The target is a PRC-barrel domain-containing protein.

Target sequence: MIHIAGQVMKLLRMLKTVITARGLEVLLLGKEVTMPDGASLGAVTAIKKELSQDKIWMVIDSLGQKRIIPVEEVANVADKVVLFGDLPLASLAADGDTSSS

Starting nanobody, numbered sequentially along the chain: QVQLQESGGGLVQAGGSLRLSCTTSGFTFPIIAISWFRQAPGEEREFVGAINLILDSTYYADSVKGRFTISRDNAKNTFYLQMNSLKTEDTAVYYCAATVYDDVTRRFDNYWGQGTQVTVSS

Here is the predicted structure of the unmutated complex.
């Protein structure tokens, strides 16, 4: 029972993540993303999922610069996507520069 | 518990090729990028290239562009740095680093391997 239930729960979590990501695409694609003070970070261009960790990422593009933000950082969605203000944006990986620790 | 292990370093003649490996284990947060750095004696650590695992993109320093290629195996726990057309100035200790997003601190954290020596002789 525990082995079978564990396999079923894993499959249900993966399916939930896929369904949630599709719903987030409908809700978020094309919207402007801002900090609480109104500073724009660009527009949502993709929703990416990482199924092994049940993680969903929002891809934001500003003039060809891409940022990835966990969807958990979204505070509000209306005409715009507003993030929580405590995310350290300087550490968002848009390219492969990891020289700062 | 968290580990990165580099391997594949050695001595190679200029113009030759070498493939480095980076094996990851023990990560509890998703790895979002694997980066390669190198350090020659008396110099600061230099960025070589990276693979962003969320965006499925690679990026290289100008000094290695066209000669070095980063890839991953299908099992997702080993990453490669293929080094072609090697020059004596490529001689260095090569490090891999993993970048993760730590949900508790809301920060990107880096974890480093121990390094592997690459020596290019003329």
């Amino acid at each position: 029972m525990i082995h079978i239930a564990g396999q079923v729960m894993k499959l249900l979590r993966m399916l939930k993540t896929v369904i949630t990501a599709r719903g987030l695409e409908v809700l978020l694609l094309g919207k402007e993303v801002t900090m609480p003070d109104g500073a724009s970070l660009g527009a949502v261009t993709a929703i990416k999922k990482e199924l092994s960790q049940d993680k969903i990422w929002m891809v934001i593009d500003s003039l060809g610069q891409k940022r990835i933000i966990p969807v958990e950082e979204v505070a509000n969605v209306a005409d715009k996507v507003v993030l929580f203000g405590d995310l350290p944006l300087a550490s968002l990986a848009a390219d492969g520069d990891t020289s700062s620790s | 518990q968290v580990q990165l292990q580099e391997s594949g370093g050695g001595l190679v003649q200029a113009g030759g090729s070498l493939r480095l490996s980076c094996t990851t284990s023990g990560f509890t947060f998703p790895i979002i990028a694997i980066s390669w750095f190198r350090q020659a004696p008396g110099e600061e650590r230099e960025f070589v290239g990276a693979i962003n695992l969320i965006l499925d993109s690679t990026y290289y320093a100008d000094s290695v562009k066209g000669r070095f290629t980063i890839s991953r195996d299908n099992a997702k726990n080993t990453f490669y740095l293929q080094m072609n057309s090697l020059k004596t100035e490529d001689t260095a200790v090569y490090y891999c680093a993993a970048t993760v997003y730590d949900d508790v601190t809301r920060r990107f954290d880096n974890y480093w391997g121990q390094g592997t020596q690459v020596t290019v002789s003329s």

All structures and outcomes here come from computed predictions of the binding interface, not from measurements.

Once I32V and I34M are made in the binder's CDR1, the predicted interaction with the target is undermined. Neither this mutant nor the starting design settles into a reliable pose, so contacts cannot explain the difference. The starting design remains the current lead.

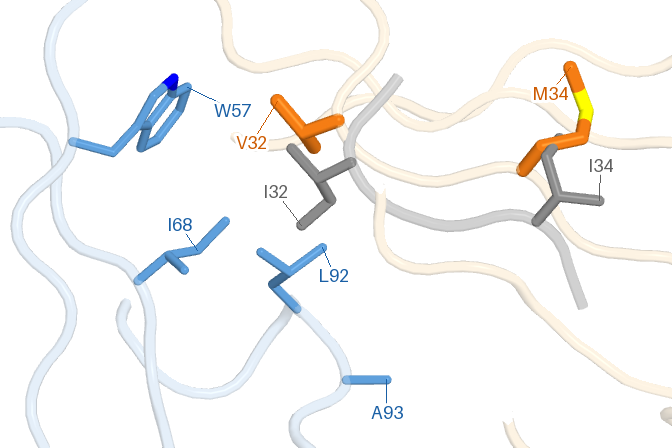
I32V and I34M are shown near target Trp57, Ile68, Leu92 and Ala93, with old side chains gray, new ones orange and target residues blue. Here and below, any dashes link polar atoms that lie close in one sampled model; the text goes by what most predictions agree on, which may be fewer bonds.

For the mutant with S35F in CDR1 and N110S in CDR3, the computed strength of binding shrinks. One mutation adds an aromatic ring and the other shortens a polar side chain, but the binder's placement is still too uncertain to interpret. Both are dropped.

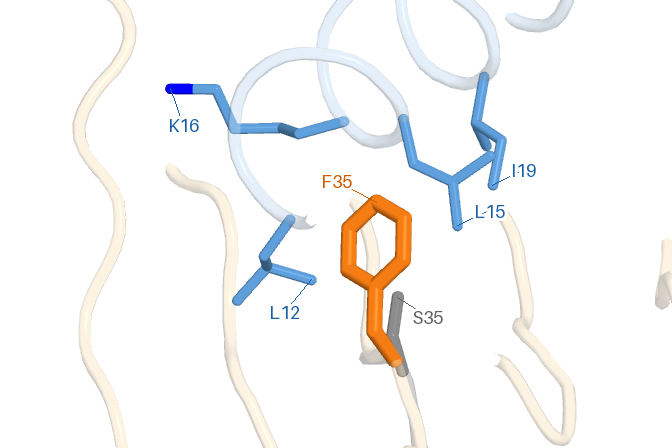
S35F is shown near target Leu12, Leu15, Lys16 and Ile19, with the old binder laid onto the new pose.

The modelled interface after I34V and N110D is more stable, and this mutant becomes the current lead. A credible pose emerges, although binder Val34 makes no lasting target contact and Asp110 only grazes target Thr98. The pair may act indirectly, perhaps through loop shape, and neither can be credited alone.

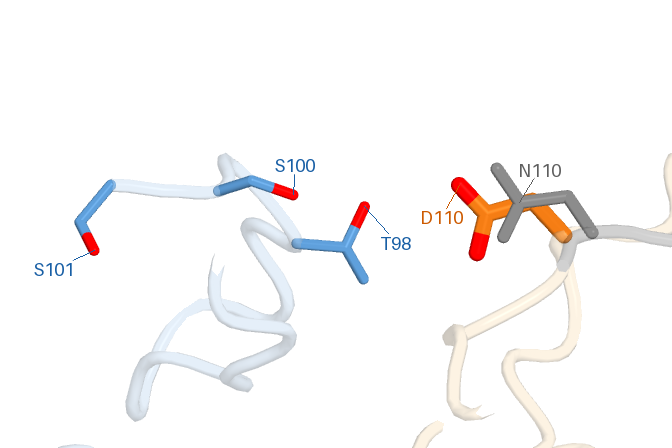
N110D is shown with target Thr98, Ser100 and Ser101.

The predicted affinity conferred by P30G in CDR1 and I54A in CDR2 trails far behind that of the current lead. Binder Pro30 normally rests against target Gln53, and Ile54 against target Lys48, Trp57 and Ile68. Trimming both leaves no dependable pose, plausibly because nonpolar surface disappears and glycine loosens the loop.

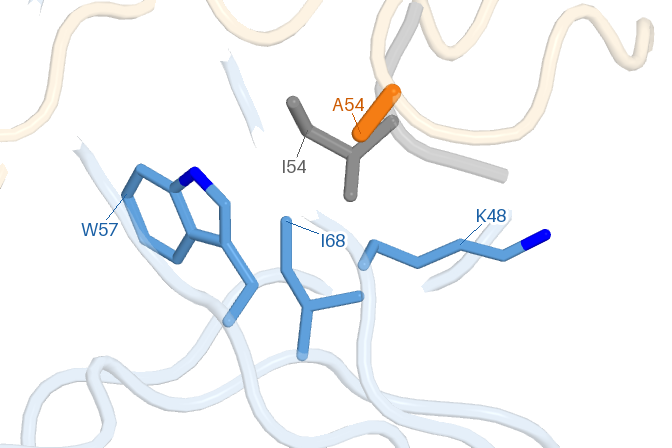
I54A is shown with target Lys48, Trp57 and Ile68, the mutant overlaid on the earlier design's pose.

The Y59V form of the binder is predicted to grip the target more tightly and becomes the current lead. At this CDR2 position, tyrosine contacts only target Asp95, whereas valine meets both Ala94 and Asp95. Binder Phe47 also gains contact with target Asp95, and binder Thr99 with target Leu92, suggesting a small resettling against this loop.

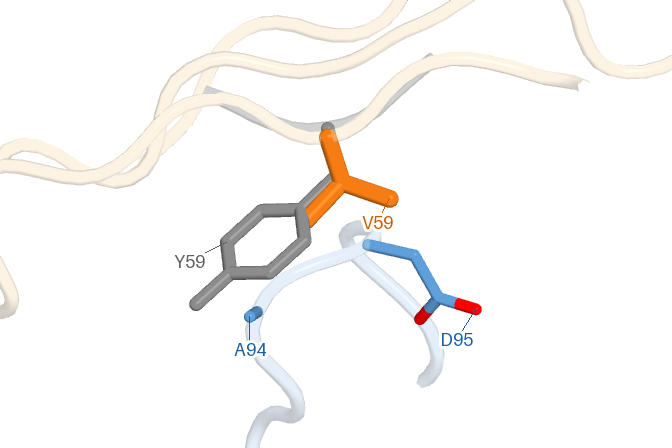
Y59V is shown beside target Ala94 and Asp95.

The mutant with L55K and S57T in CDR2 is expected to lose much of its affinity. In the current lead, Leu55 nestles against target Val59, Ile68 and Ala94, while Ser57 just brushes that alanine. The mutant cannot be placed reliably. A charged lysine probably suits this hydrophobic patch poorly, though threonine may contribute.

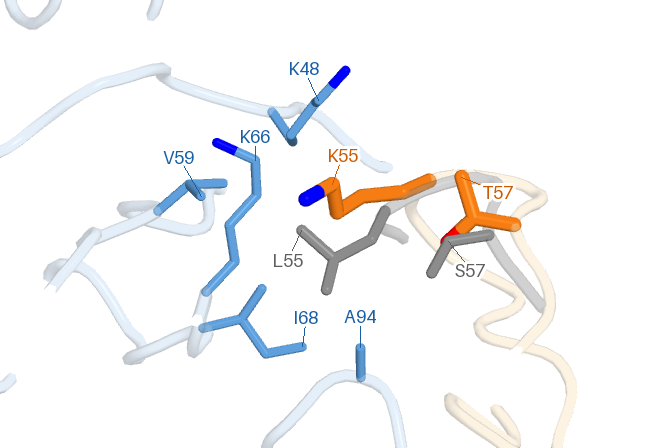
L55K and S57T are overlaid on the earlier design's pose, with target Lys48, Val59, Lys66, Ile68 and Ala94.

Once D102N is made in CDR3, the predicted interaction is severely undermined, so the current lead stands. Binder Asp102 has no consistent target contact, yet replacing its carboxylate with a neutral amide leaves the pose uncertain. The contacts do not explain this loss.

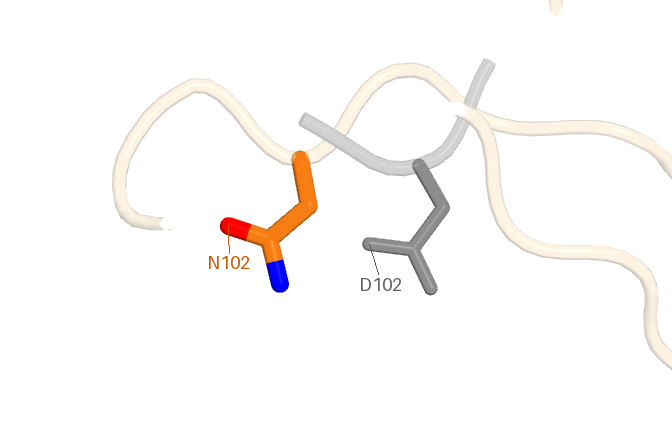
D102N is shown with no target residue close enough to draw.

For the mutant combining I32V, V59Y and D102N, the computed strength of binding grows, and all three enter the current lead. Binder Val32 keeps isoleucine's contacts with target Trp57 and Leu92, and the restored Tyr59 meets target Ala94 and Asp95. Binder Asn52 gains a hydrogen bond to the target's Ala94 backbone, while the contacts from binder Phe47 and Thr99 disappear. D102N, damaging alone, is thus accommodated here: a mutation's effect can depend on the surrounding sequence.

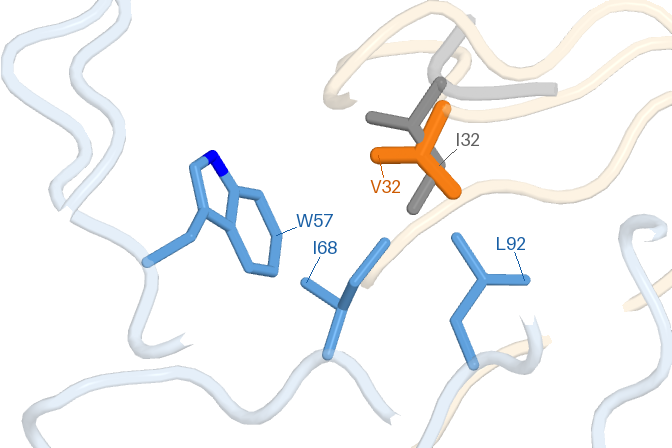
I32V is shown with target Trp57, Ile68 and Leu92.

The modelled interface after N52D in CDR2 and D103S in CDR3 is far less stable. In the current lead, Asn52 hydrogen-bonds to the backbone of target Ala93 and Ala94, while Asp103 only skims target Lys55. The mutant has no trustworthy pose. Aspartate lacks asparagine's hydrogen-bond donor and brings negative charge near target Asp95, a plausible cause that this pair cannot isolate.

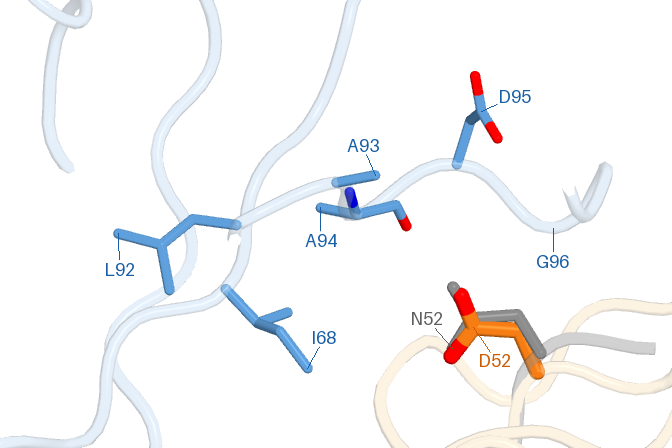
N52D is shown with target Ile68 and the stretch from Leu92 to Gly96.

The predicted affinity conferred by N52W, Y101W and F108L falls far below that of the current lead, and the pose becomes uncertain. Besides the backbone bonds of binder Asn52, two CDR3 rings are at stake: Tyr101 lies against target Lys55, Trp57 and Pro70, and Phe108 against target Trp57, Ala90, Ser91, Leu92 and Thr98. The tryptophans may crowd their sites, while leucine may underfill its own.

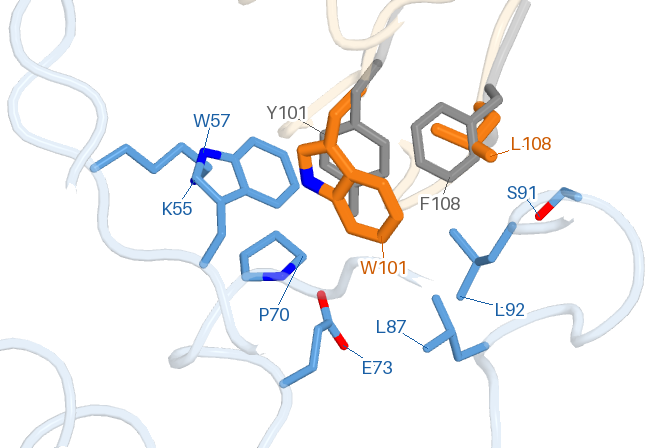
F108L and Y101W are shown with target Lys55, Trp57, Pro70, Glu73, Leu87, Ser91 and Leu92.

The binder carrying D103S and T105L in CDR3 is predicted to grip more tightly and becomes the current lead. Ser103 retains aspartate's light contact with target Lys55 and adds one with Glu72, while Leu105, like threonine, only grazes target Leu87. Binder Tyr101 now also leans against target Glu72. Removing a negative charge may ease the approach to this glutamate, although either mutation could contribute.

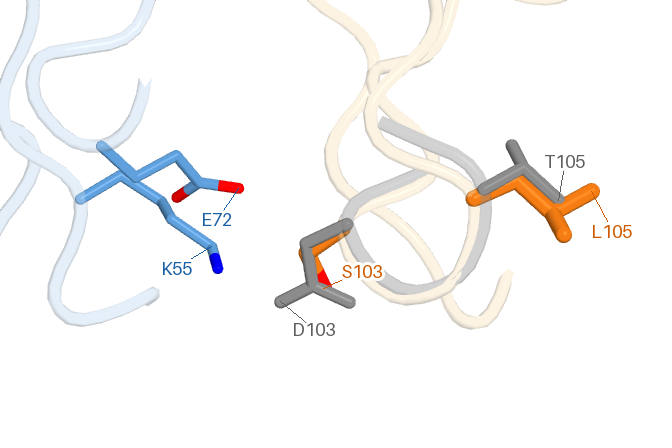
D103S and T105L are shown with target Lys55 and Glu72.

The V32I mutant is expected to lose a great deal of affinity. Binder Val32 fits against target Trp57 and Leu92, and adding one methylene group leaves no reliable pose. Earlier leads accommodate isoleucine at the same site, so any crowding probably depends on the mutations acquired since. Valine stays.

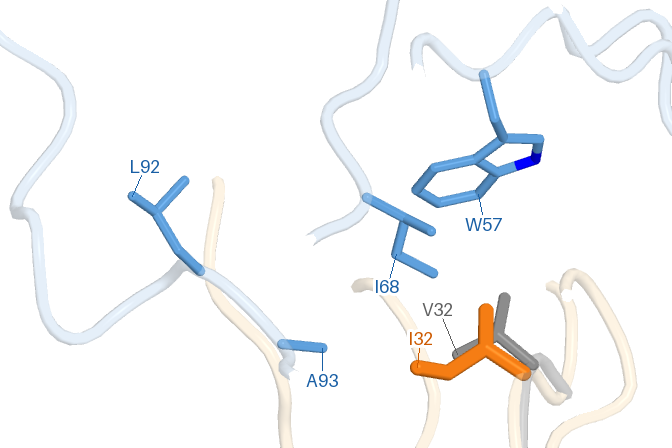
V32I is shown with target Trp57, Ile68, Leu92 and Ala93.

Once Y101F and L105W are made, the predicted interaction is greatly weakened. Binder Phe101 still lies against target Trp57 and Pro70 and picks up Lys55, but loses both the packing and the hydrogen bond that tyrosine makes with target Glu72. Binder Trp105 also gives up leucine's faint contact with target Leu87. The missing hydroxyl is a likely contributor.

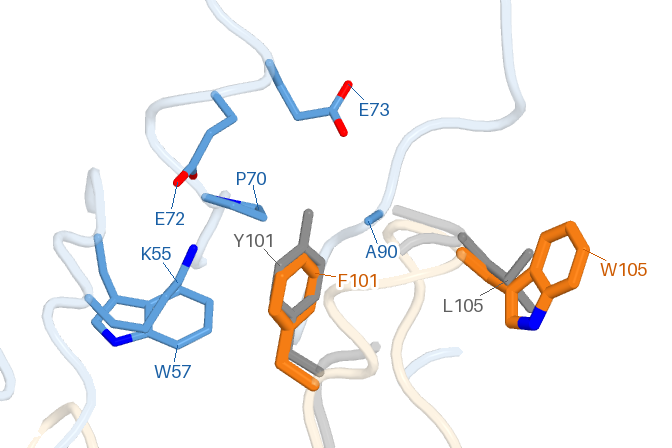
Y101F and L105W are shown with target Lys55, Trp57, Pro70, Glu72, Glu73 and Ala90.

For the mutant with Y101F and S103T, the computed strength of binding shrinks sharply. The hydrogen bond to target Glu72 again disappears, binder Thr103 loses serine's light contacts, and binder Arg106 no longer rests on target Leu87. Two large losses sharing Y101F strengthen the case for the tyrosine hydroxyl, although neither tests it alone.

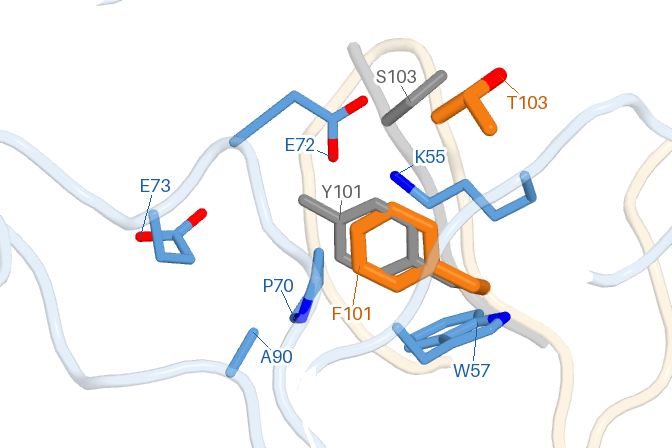
Y101F and S103T are shown with target Lys55, Trp57, Pro70, Glu72, Glu73 and Ala90.

The modelled interface after P30L and I54Q is much less stable, with no dependable pose. Leucine removes proline's backbone constraint beside target Gln53, and glutamine puts a polar amide where isoleucine meets target Lys48, Trp57 and Ile68. As with P30G and I54A, lost rigidity, lost hydrophobic packing or both may be responsible.

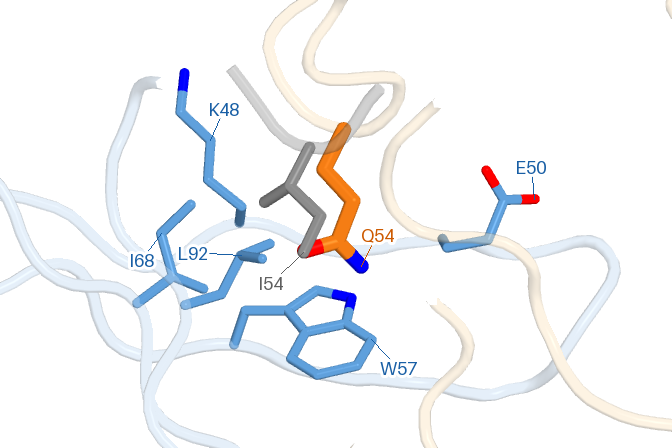
I54Q is overlaid on the earlier design's pose, with target Lys48, Glu50, Trp57, Ile68 and Leu92.

The predicted affinity conferred by L55S and D110N trails that of the current lead by a wide margin, and the mutant cannot be placed with confidence. Small, polar serine probably cannot cover target Val59, Ile68 and Ala94 as leucine does. Binder Asp110 only brushes target Thr98, but it belongs to the pair that first yields a credible pose, so its reversal may matter too.

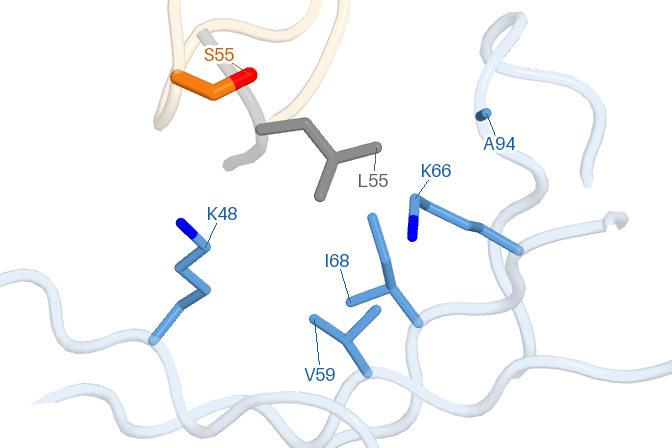
L55S is overlaid on the earlier design's pose, with target Lys48, Val59, Lys66, Ile68 and Ala94.

The best design overall carries I32V, I34V, D102N, D103S, T105L and N110D, with position 59 back to tyrosine. Its interface is confidently modelled, and its predicted binding is far stronger than that of the starting design.

Final sequence: QVQLQESGGGLVQAGGSLRLSCTTSGFTFPIVAVSWFRQAPGEEREFVGAINLILDSTYYADSVKGRFTISRDNAKNTFYLQMNSLKTEDTAVYYCAATVYNSVLRRFDDYWGQGTQVTVSS

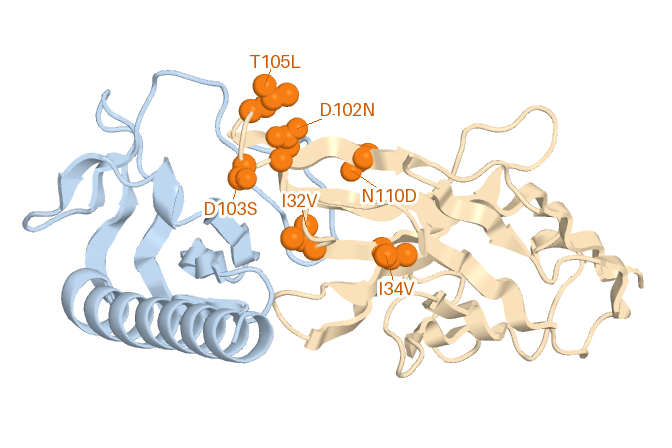
The whole final complex is shown with the target pale blue, the binder pale orange and side chains that differ from the start as orange spheres.

The predictions favor a binder that surrounds target Trp57 and its neighbors with well-fitted nonpolar side chains. On the binder, that means a compact Val32 against target Trp57 and Leu92, aliphatic Ile54 and Leu55 around target Ile68, and an aromatic Phe108 reaching from target Trp57 and Pro70 to the loop around Leu92. Binder Pro30 adds packing against target Gln53, and Tyr59 against target Ala94 and Asp95, where valine also serves in an earlier lead.

The favored polar contacts are an amide at binder Asn52 for the backbone of target Ala93 and Ala94, a hydroxyl-bearing ring at Tyr101 for target Glu72, and a positive Arg106, never mutated here, forming salt bridges with target Glu73 and Asp86. A small, neutral residue appears to suit binder position 103.

The predictions argue against small or polar replacements at binder positions 54 and 55, charge or bulk at 52, a larger residue at 32 in the final sequence, and replacing Pro30, Tyr101 or Phe108, though most of this evidence comes from combined mutations. Binder positions 34, 102 and 110 make little or no target contact yet figure in clear shifts in predicted binding, so they are best judged together with the rest of the sequence.